A methionine at the very tip of the chain marks this site on the target, a bacterial HicA family toxin from a type II toxin-antitoxin system. Beside it lies a helical surface rich in hydrophobic side chains. The binder is an antibody Fv.

Target sequence: MVPNTKHGLKKLETLAKELGYTVRYEKGNFQSGYCLVESRKVAIINKFFDTEARVTCLLDILSQYRTPEAEPQLSPPSEKLWEKLKPFLGIRDPEEE

Starting design: VH: QVQLQESGPGLVKPSETLSLTCTVSGFSVSDYDNHWVRQAPGKGLEWLGVIEKDGEKDYNTPFTSRLTISVDTSKNQFSLKLSSVTAADTAVYYCARRGQRALDHWGQGTLVTVSS VL: EIVLTQSPDFQSVTPKEKVTITCRASQSVLFGLHWYQQKPDQSPKLLIKHANTLESGIPSRFSGSGSGTDFTLTINSLEAEDAATYYCQQNLFAPSTFGQGTKLEIK

Co-folded model of the target and the binder:
Amino acid sequence: MVPNTKHGLKKLETLAKELGYTVRYEKGNFQSGYCLVESRKVAIINKFFDTEARVTCLLDILSQYRTPEAEPQLSPPSEKLWEKLKPFLGIRDPEEE
Amino acid sequence: QVQLQESGPGLVKPSETLSLTCTVSGFSVSDYDNHWVRQAPGKGLEWLGVIEKDGEKDYNTPFTSRLTISVDTSKNQFSLKLSSVTAADTAVYYCARRGQRALDHWGQGTLVTVSS
Amino acid sequence: EIVLTQSPDFQSVTPKEKVTITCRASQSVLFGLHWYQQKPDQSPKLLIKHANTLESGIPSRFSGSGSGTDFTLTINSLEAEDAATYYCQQNLFAPSTFGQGTKLEIK
Repeated sequence: MVPNTKHGLKKLETLAKELGYTVRYEKGNFQSGYCLVESRKVAIINKFFDTEARVTCLLDILSQYRTPEAEPQLSPPSEKLWEKLKPFLGIRDPEEE
Repeated sequence: QVQLQESGPGLVKPSETLSLTCTVSGFSVSDYDNHWVRQAPGKGLEWLGVIEKDGEKDYNTPFTSRLTISVDTSKNQFSLKLSSVTAADTAVYYCARRGQRALDHWGQGTLVTVSS
Repeated sequence: EIVLTQSPDFQSVTPKEKVTITCRASQSVLFGLHWYQQKPDQSPKLLIKHANTLESGIPSRFSGSGSGTDFTLTINSLEAEDAATYYCQQNLFAPSTFGQGTKLEIK
């Protein structure tokens, strides 16, 4: 399960970086709590957000991920996390066992 | 046939440790995330914790100091220990397996009463 | 932790009617919301997984919808056997949480 904690946030930040995102925390008055330029994979999250709000922003950003032609190699922990998250991001499983 | 079955003492004295075992069949305990959930009489469901197939554990916040979940792959079992029990820990205890998303198989439950 | 608030807490309903139960999450859980039915003296039974996917063996009168924070369980044409307590659960984030329950009774 994804921990709604600083440790869980760190895992999501690492996954996002491995997927090619630049994640920054800055002052800003963003309607969604973050600003995303997906074509450049630049994500700016409101730095005054607590851990839970930052986790929510990162998950919303990851739900918009578009697989590039050359897929990045994920570290074992990030690959494991990504496979757990995909069903929750609205990606249908081809078959449930 | 996927089955889960709780076992353990039905009566536990205050301040002692509640100890339950879930015996599973039809799947390997090491291939799934395995959960404990309880329900006090007349109350709702309360999630206690999980031991994930990779050995990672998460406990519900009120129980982090009292709860231990463990697995025994050789016996195809996972277990719950809840220390320092009080009458508030009286409940039906369920073990459950998480499929890909949800708790798709549950044990029948076992009532544990905490009483002098 | 993520609080799930169900509505209503209790409903007395006539057979054949449509029943709608809602679950609101304090934080987005994406599609990680599941519905369970519990009849008296029985274990909970999975009805709907992943917000909207009917579990195998569950009657088609049950359906689920929603994502994020707002979810709905619908029973089209209630049957007498549907008298039970219904729970939503999120299991994306640790700790996993359940709603407080919605009890349905037959008039």

Binder residues are marked HC (heavy chain) or LC (light chain) and numbered sequentially along each chain; unmarked residues belong to the target. All structures and binding effects here come from computation, not measurement. Each round starts from the working design, the best so far.

What happens if we change HC Glu52 to Thr and HC Arg98 to Gln? The glutamate forms a salt bridge with Lys84 and a hydrogen bond to the Met1 backbone, while the arginine grazes Met1 and Phe88.

Result: The variant ranks worse and cannot be placed reliably on the target. Losing the salt bridge is a plausible cost, but the two effects cannot be separated.

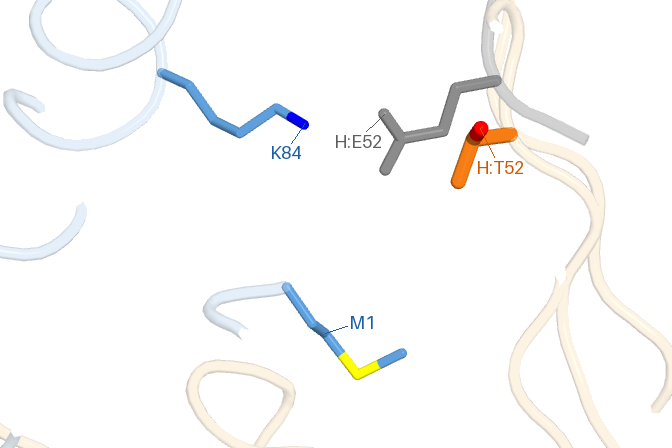
HC Glu52 to Thr near Met1 and Lys84, with the old side chain gray, the new one orange and target residues blue. Throughout, dashed lines are the polar contacts of just the one model drawn; the text goes by what most predictions agree on, which may be fewer bonds.

HC Glu56 makes no lasting target contact, whereas LC Leu92 rests against Leu59 and Phe88 and shares a backbone hydrogen bond with Val2. What follows from changing HC Glu56 to Gln and LC Leu92 to Tyr?

Result: The pair is predicted to diminish binding, and the binding geometry is uncertain. Tyrosine may crowd the space that leucine fills, though neither change is tested alone.

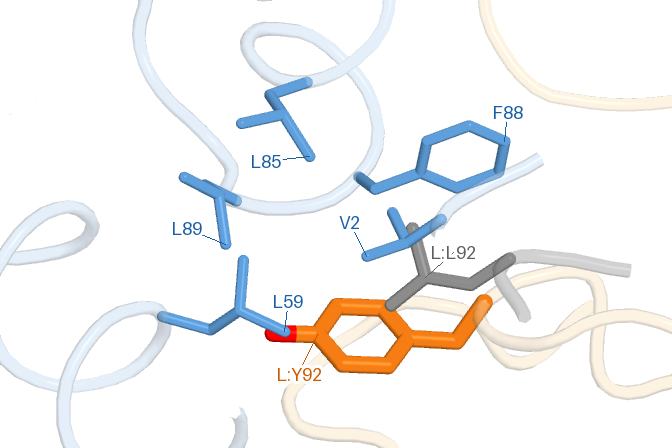
LC Leu92 to Tyr, with Val2, Leu59 and Phe88.

How about HC His35 to Ile with HC Glu52 to Tyr? The histidine only brushes Met1, and the glutamate holds Lys84 and the Met1 backbone.

Result: This ranks worse, with no dependable model of the complex. Both variants that remove the glutamate lose ground, which hints that its charge matters, although each carries a second change.

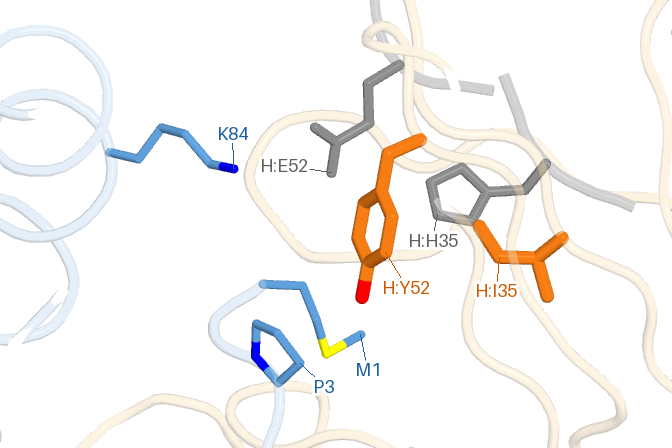
HC Glu52 to Tyr and HC His35 to Ile, with Met1, Pro3 and Lys84.

HC Asp54 in CDR-H2 forms a salt bridge with Lys80, and LC Pro95 in CDR-L3 lightly touches Met1. What if we change HC Asp54 to Glu and LC Pro95 to Asp?

Result: The design is predicted to bind more weakly, and its placement is unclear. The longer acid might meet the lysine less well, or CDR-L3 might need proline's rigidity.

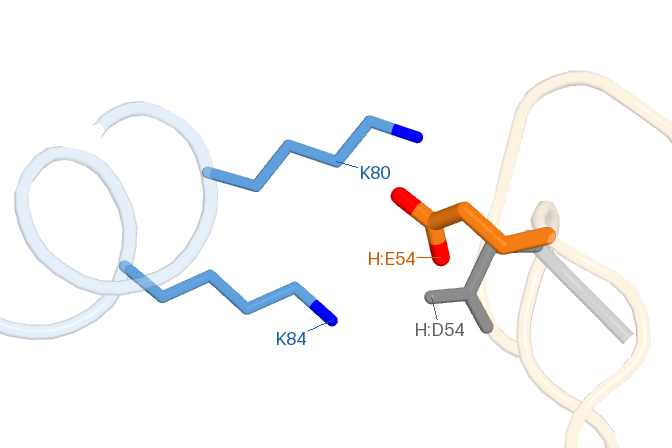
HC Asp54 to Glu, with Lys80 and Lys84.

What would you expect of LC Gln27 to Tyr with LC Ala94 to Trp? The glutamine hydrogen-bonds to Asn4, Thr56 and the backbone of the target's Glu52. The alanine lies against Met1 and pairs backbones with Val2.

Result: Together they rank worse, leaving no trustworthy pose. Tryptophan may be too large so near the target's backbone, and losing glutamine's hydrogen bonds could also contribute.

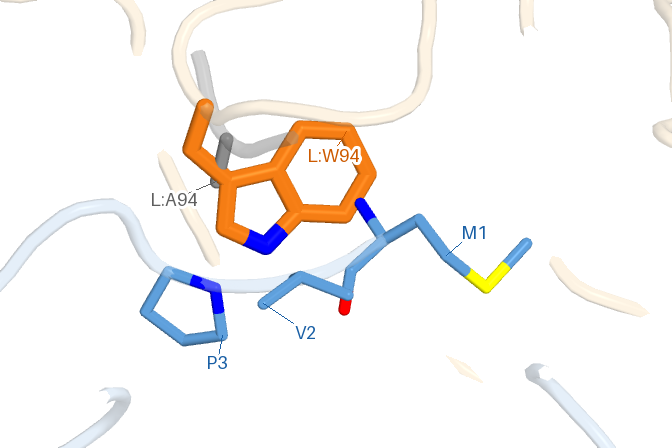
LC Ala94 to Trp, with Met1, Val2 and Pro3.

LC Asn91 in CDR-L3 sits just within reach of Met1 and Phe88. How does LC Asn91 to Val fare?

Result: It ranks about the same and is not kept. Valine and LC Phe31 gain contact with Phe88, and LC Leu30 with Leu89, but HC Glu52 loses its hydrogen bond to Met1 and HC Asp54 its packing against Lys80. The gains and losses may cancel.

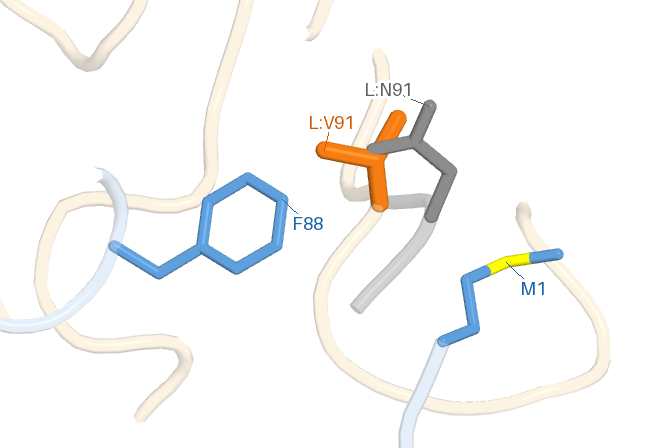
LC Asn91 to Val, with Met1 and Phe88.

And HC Arg98 to Ser, which replaces a long, charged CDR-H3 side chain that skims Met1 and Phe88?

Result: The ranking is essentially unchanged, so the starting design remains the working design. The pose is uncertain, but the arginine appears dispensable. That points toward the lost glutamate in the first round, although serine and glutamine need not behave alike.

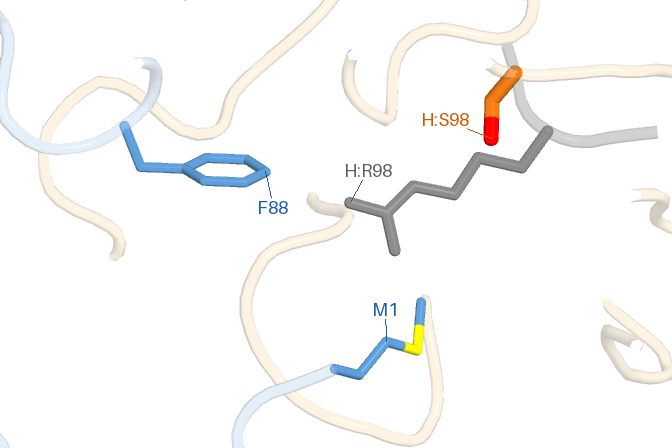
HC Arg98 to Ser, with Met1 and Phe88.

The ring of LC Phe93 in CDR-L3 nestles among Val2, Asn4, Val55 and Leu59. What does LC Phe93 to His do?

Result: Predicted binding weakens, and no clear pose emerges. Histidine is aromatic too, but its smaller, more polar ring probably suits this mostly hydrophobic patch less well.

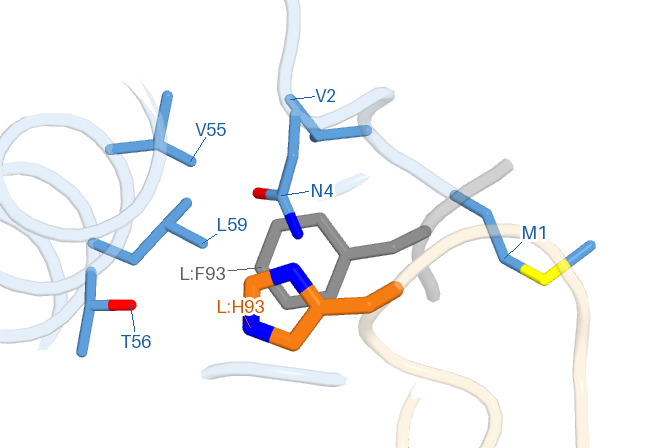
LC Phe93 to His, with Val2, Asn4, Val55 and Leu59.

What about LC Phe93 to Ala, which offers those same neighbors a methyl group?

Result: It ranks worse, without a reliable structure. Being nonpolar is apparently not enough, and the side chain probably has to fill the space as well.

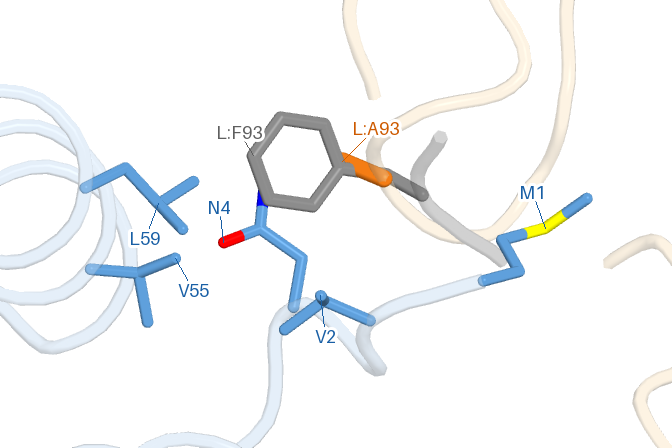
LC Phe93 to Ala, with Val2, Asn4, Val55 and Leu59.

Over in CDR-L1, LC Leu30 leans on Leu59. What comes of changing LC Leu30 to Phe?

Result: The change is predicted to boost binding and enters the working design. The ring keeps Leu59 and also reaches Asp60, Ser63 and Leu89, while neighboring LC Phe31 picks up Leu89. A broad, flat side chain likely covers more of this helical surface and shields it from water.

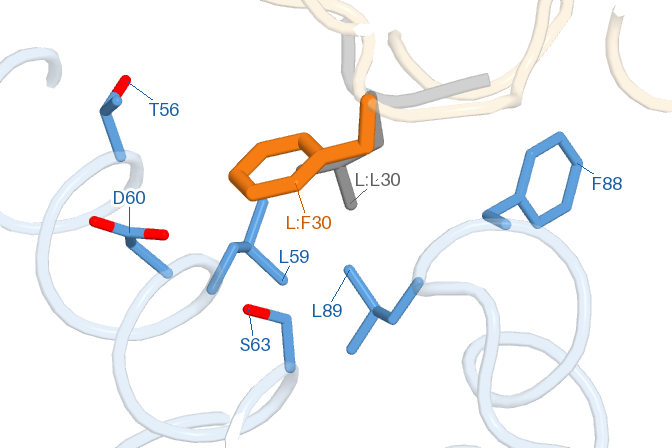
LC Leu30 to Phe, with Leu59, Asp60, Ser63 and Leu89.

LC Phe93 now contacts Val2, Asn4 and Leu59. How does the design respond to LC Phe93 to Glu?

Result: It ranks far worse, and the complex cannot be modelled with confidence. A carboxylate would have to shed water to sit against valine and leucine, probably with little in return.

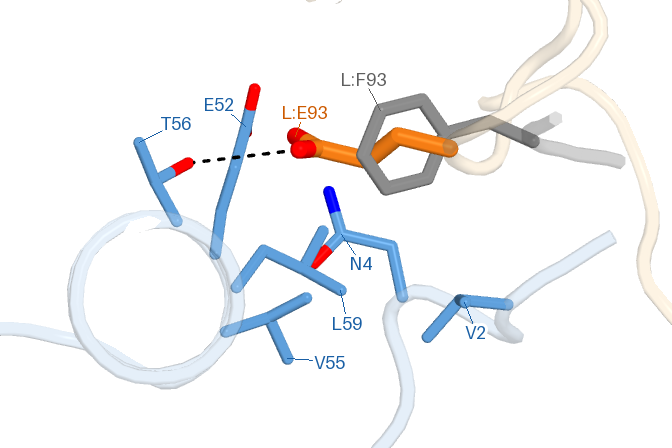
LC Phe93 to Glu, with Val2, Asn4, Leu59 and the target's Glu52.

What if we change HC Ala102 to Pro and LC Phe31 to Leu? The alanine, in CDR-H3, has no consistent target contact. The phenylalanine touches Leu89 and Gly90 and makes a backbone hydrogen bond with Phe88.

Result: This variant is predicted to bind more tightly, and both changes are carried forward. Leucine retains the backbone bond and packs against Phe88 instead of Leu89 and Gly90, while proline also lacks a steady contact. Better packing or a stiffer CDR-H3 could be responsible, so neither change gets sole credit.

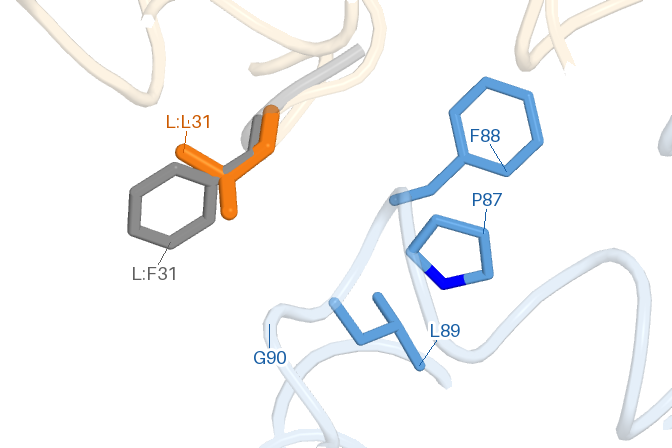
LC Phe31 to Leu, with Pro87, Phe88, Leu89 and Gly90.

In this working design, LC Phe93 lies against Asn4 and Leu59. Where does LC Phe93 to Val land?

Result: It is predicted to bind far more weakly, with its position on the target unresolved. Valine is hydrophobic but short and branched, so it presumably cannot span what the ring covers.

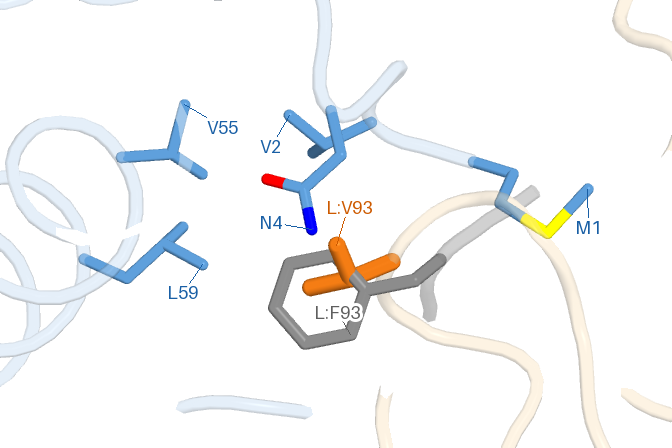
LC Phe93 to Val, with Val2, Asn4, Val55 and Leu59.

LC Gly32 in CDR-L1 just grazes Phe88, and LC Asn91 now rests against that ring. What do LC Gly32 to Ala and LC Asn91 to Arg do together?

Result: They rank far worse and yield no convincing pose. Both add bulk beside Phe88, and arginine adds positive charge, so either could be at fault.

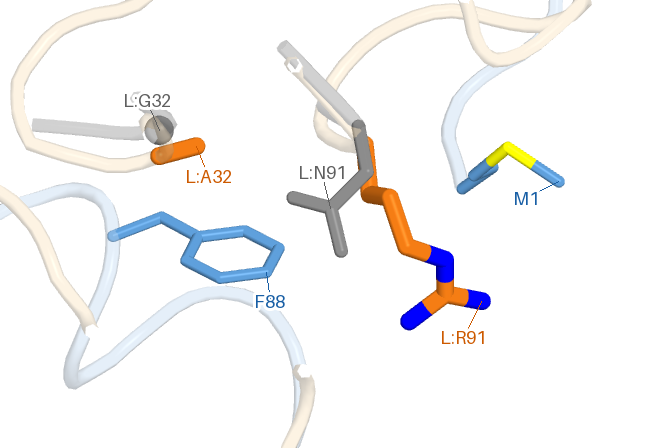
LC Asn91 to Arg and LC Gly32 to Ala, with Met1 and Phe88.

What of LC Asn91 to Asp, which turns the amide touching Phe88 into an acid of nearly the same shape?

Result: It ranks far better and becomes the working design. Aspartate contacts Phe88 just as asparagine does, so the contacts do not explain the gain. The negative charge might favor the local electrostatics or loop shape, but that is conjecture.

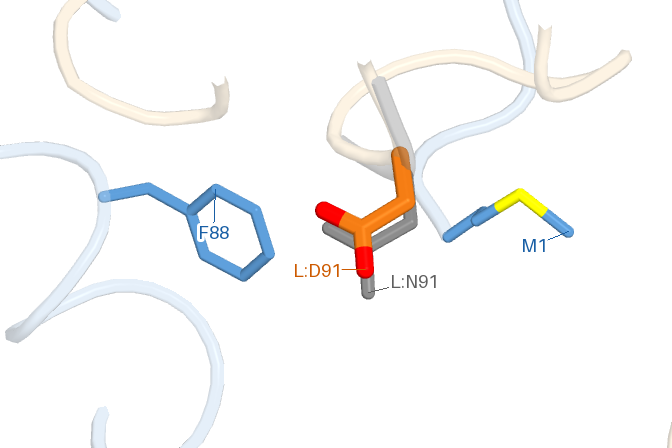
LC Asn91 to Asp, with Met1 and Phe88.

LC Asp91 and LC Leu92 both touch Phe88, and the leucine's backbone bonds to Val2. What happens with LC Asp91 to Tyr and LC Leu92 to Asp?

Result: Predicted binding is greatly diminished, and the pose is in doubt. An acid one position along does not rescue the pair. Removing the existing aspartate and putting charge in leucine's hydrophobic place could both be costly.

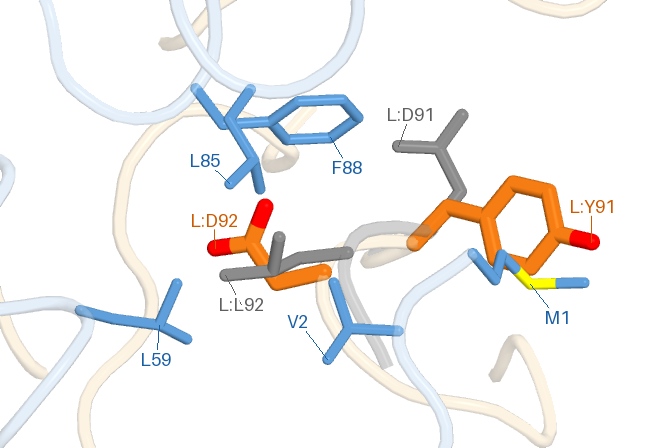
LC Leu92 to Asp and LC Asp91 to Tyr, laid onto the earlier design's pose, with Val2, Leu59 and Phe88.

How does LC Asp91 to Leu fare alone, replacing the acid against Phe88 with a hydrophobic side chain?

Result: The variant ranks far worse. Leucine contacts Met1 rather than Phe88. Given the other residues tried here, the position seems to favor a small side chain with a negative charge.

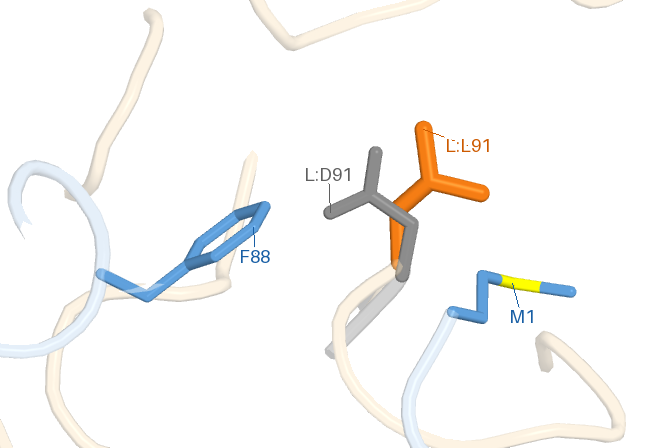
LC Asp91 to Leu, with Met1 and Phe88.

LC Gly32 has only a glancing contact with Phe88. What would you predict for LC Gly32 to Tyr?

Result: Much weaker binding is predicted, with no reliable placement. There may be no room for a side chain, or the loop may need backbone angles that glycine adopts easily. Either reading fits the earlier pair containing alanine here.

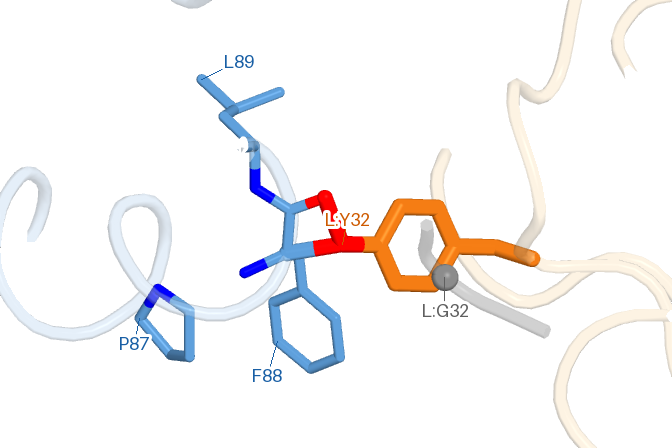
LC Gly32 to Tyr, with Pro87, Phe88 and Leu89.

The best design overall combines LC Leu30 to Phe, LC Phe31 to Leu, LC Asn91 to Asp and HC Ala102 to Pro. It ranks far better than the start, and its interface is predicted with confidence.

Final design: VH: QVQLQESGPGLVKPSETLSLTCTVSGFSVSDYDNHWVRQAPGKGLEWLGVIEKDGEKDYNTPFTSRLTISVDTSKNQFSLKLSSVTAADTAVYYCARRGQRPLDHWGQGTLVTVSS VL: EIVLTQSPDFQSVTPKEKVTITCRASQSVFLGLHWYQQKPDQSPKLLIKHANTLESGIPSRFSGSGSGTDFTLTINSLEAEDAATYYCQQDLFAPSTFGQGTKLEIK

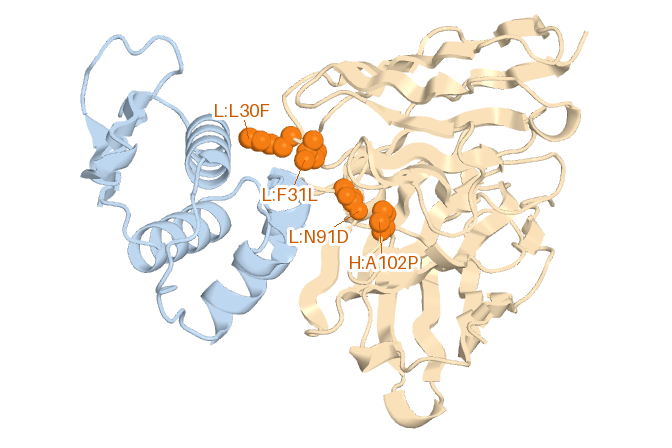
The whole final complex, with the target pale blue, the binder pale orange and side chains that differ from the start as orange spheres.

So what does this target want from a binder? The predictions favor an interface led by the light chain, holding both the target's N-terminus and the hydrophobic surface of Leu59, Phe88 and Leu89. LC Leu92 and LC Ala94 make backbone hydrogen bonds with Val2, and LC Leu31 makes one with Phe88. Phenylalanine is preferred at LC 30 and LC 93, both against Leu59, and aspartate at LC 91 beside Phe88 gives the largest predicted gain. In support, HC Trp47 covers Met1, LC His50 meets Pro87 and HC Glu52 pairs with Lys84. LC Leu31 and HC Pro102 are favored as a pair, their separate worth unknown.

The predictions argue against smaller or polar residues at LC 93, against replacing the acid at LC 91, and against bulk at LC Gly32. More tentatively, since the evidence comes from paired changes, they favor keeping leucine at LC 92, a small side chain at LC 94 and the negative charge at HC 52.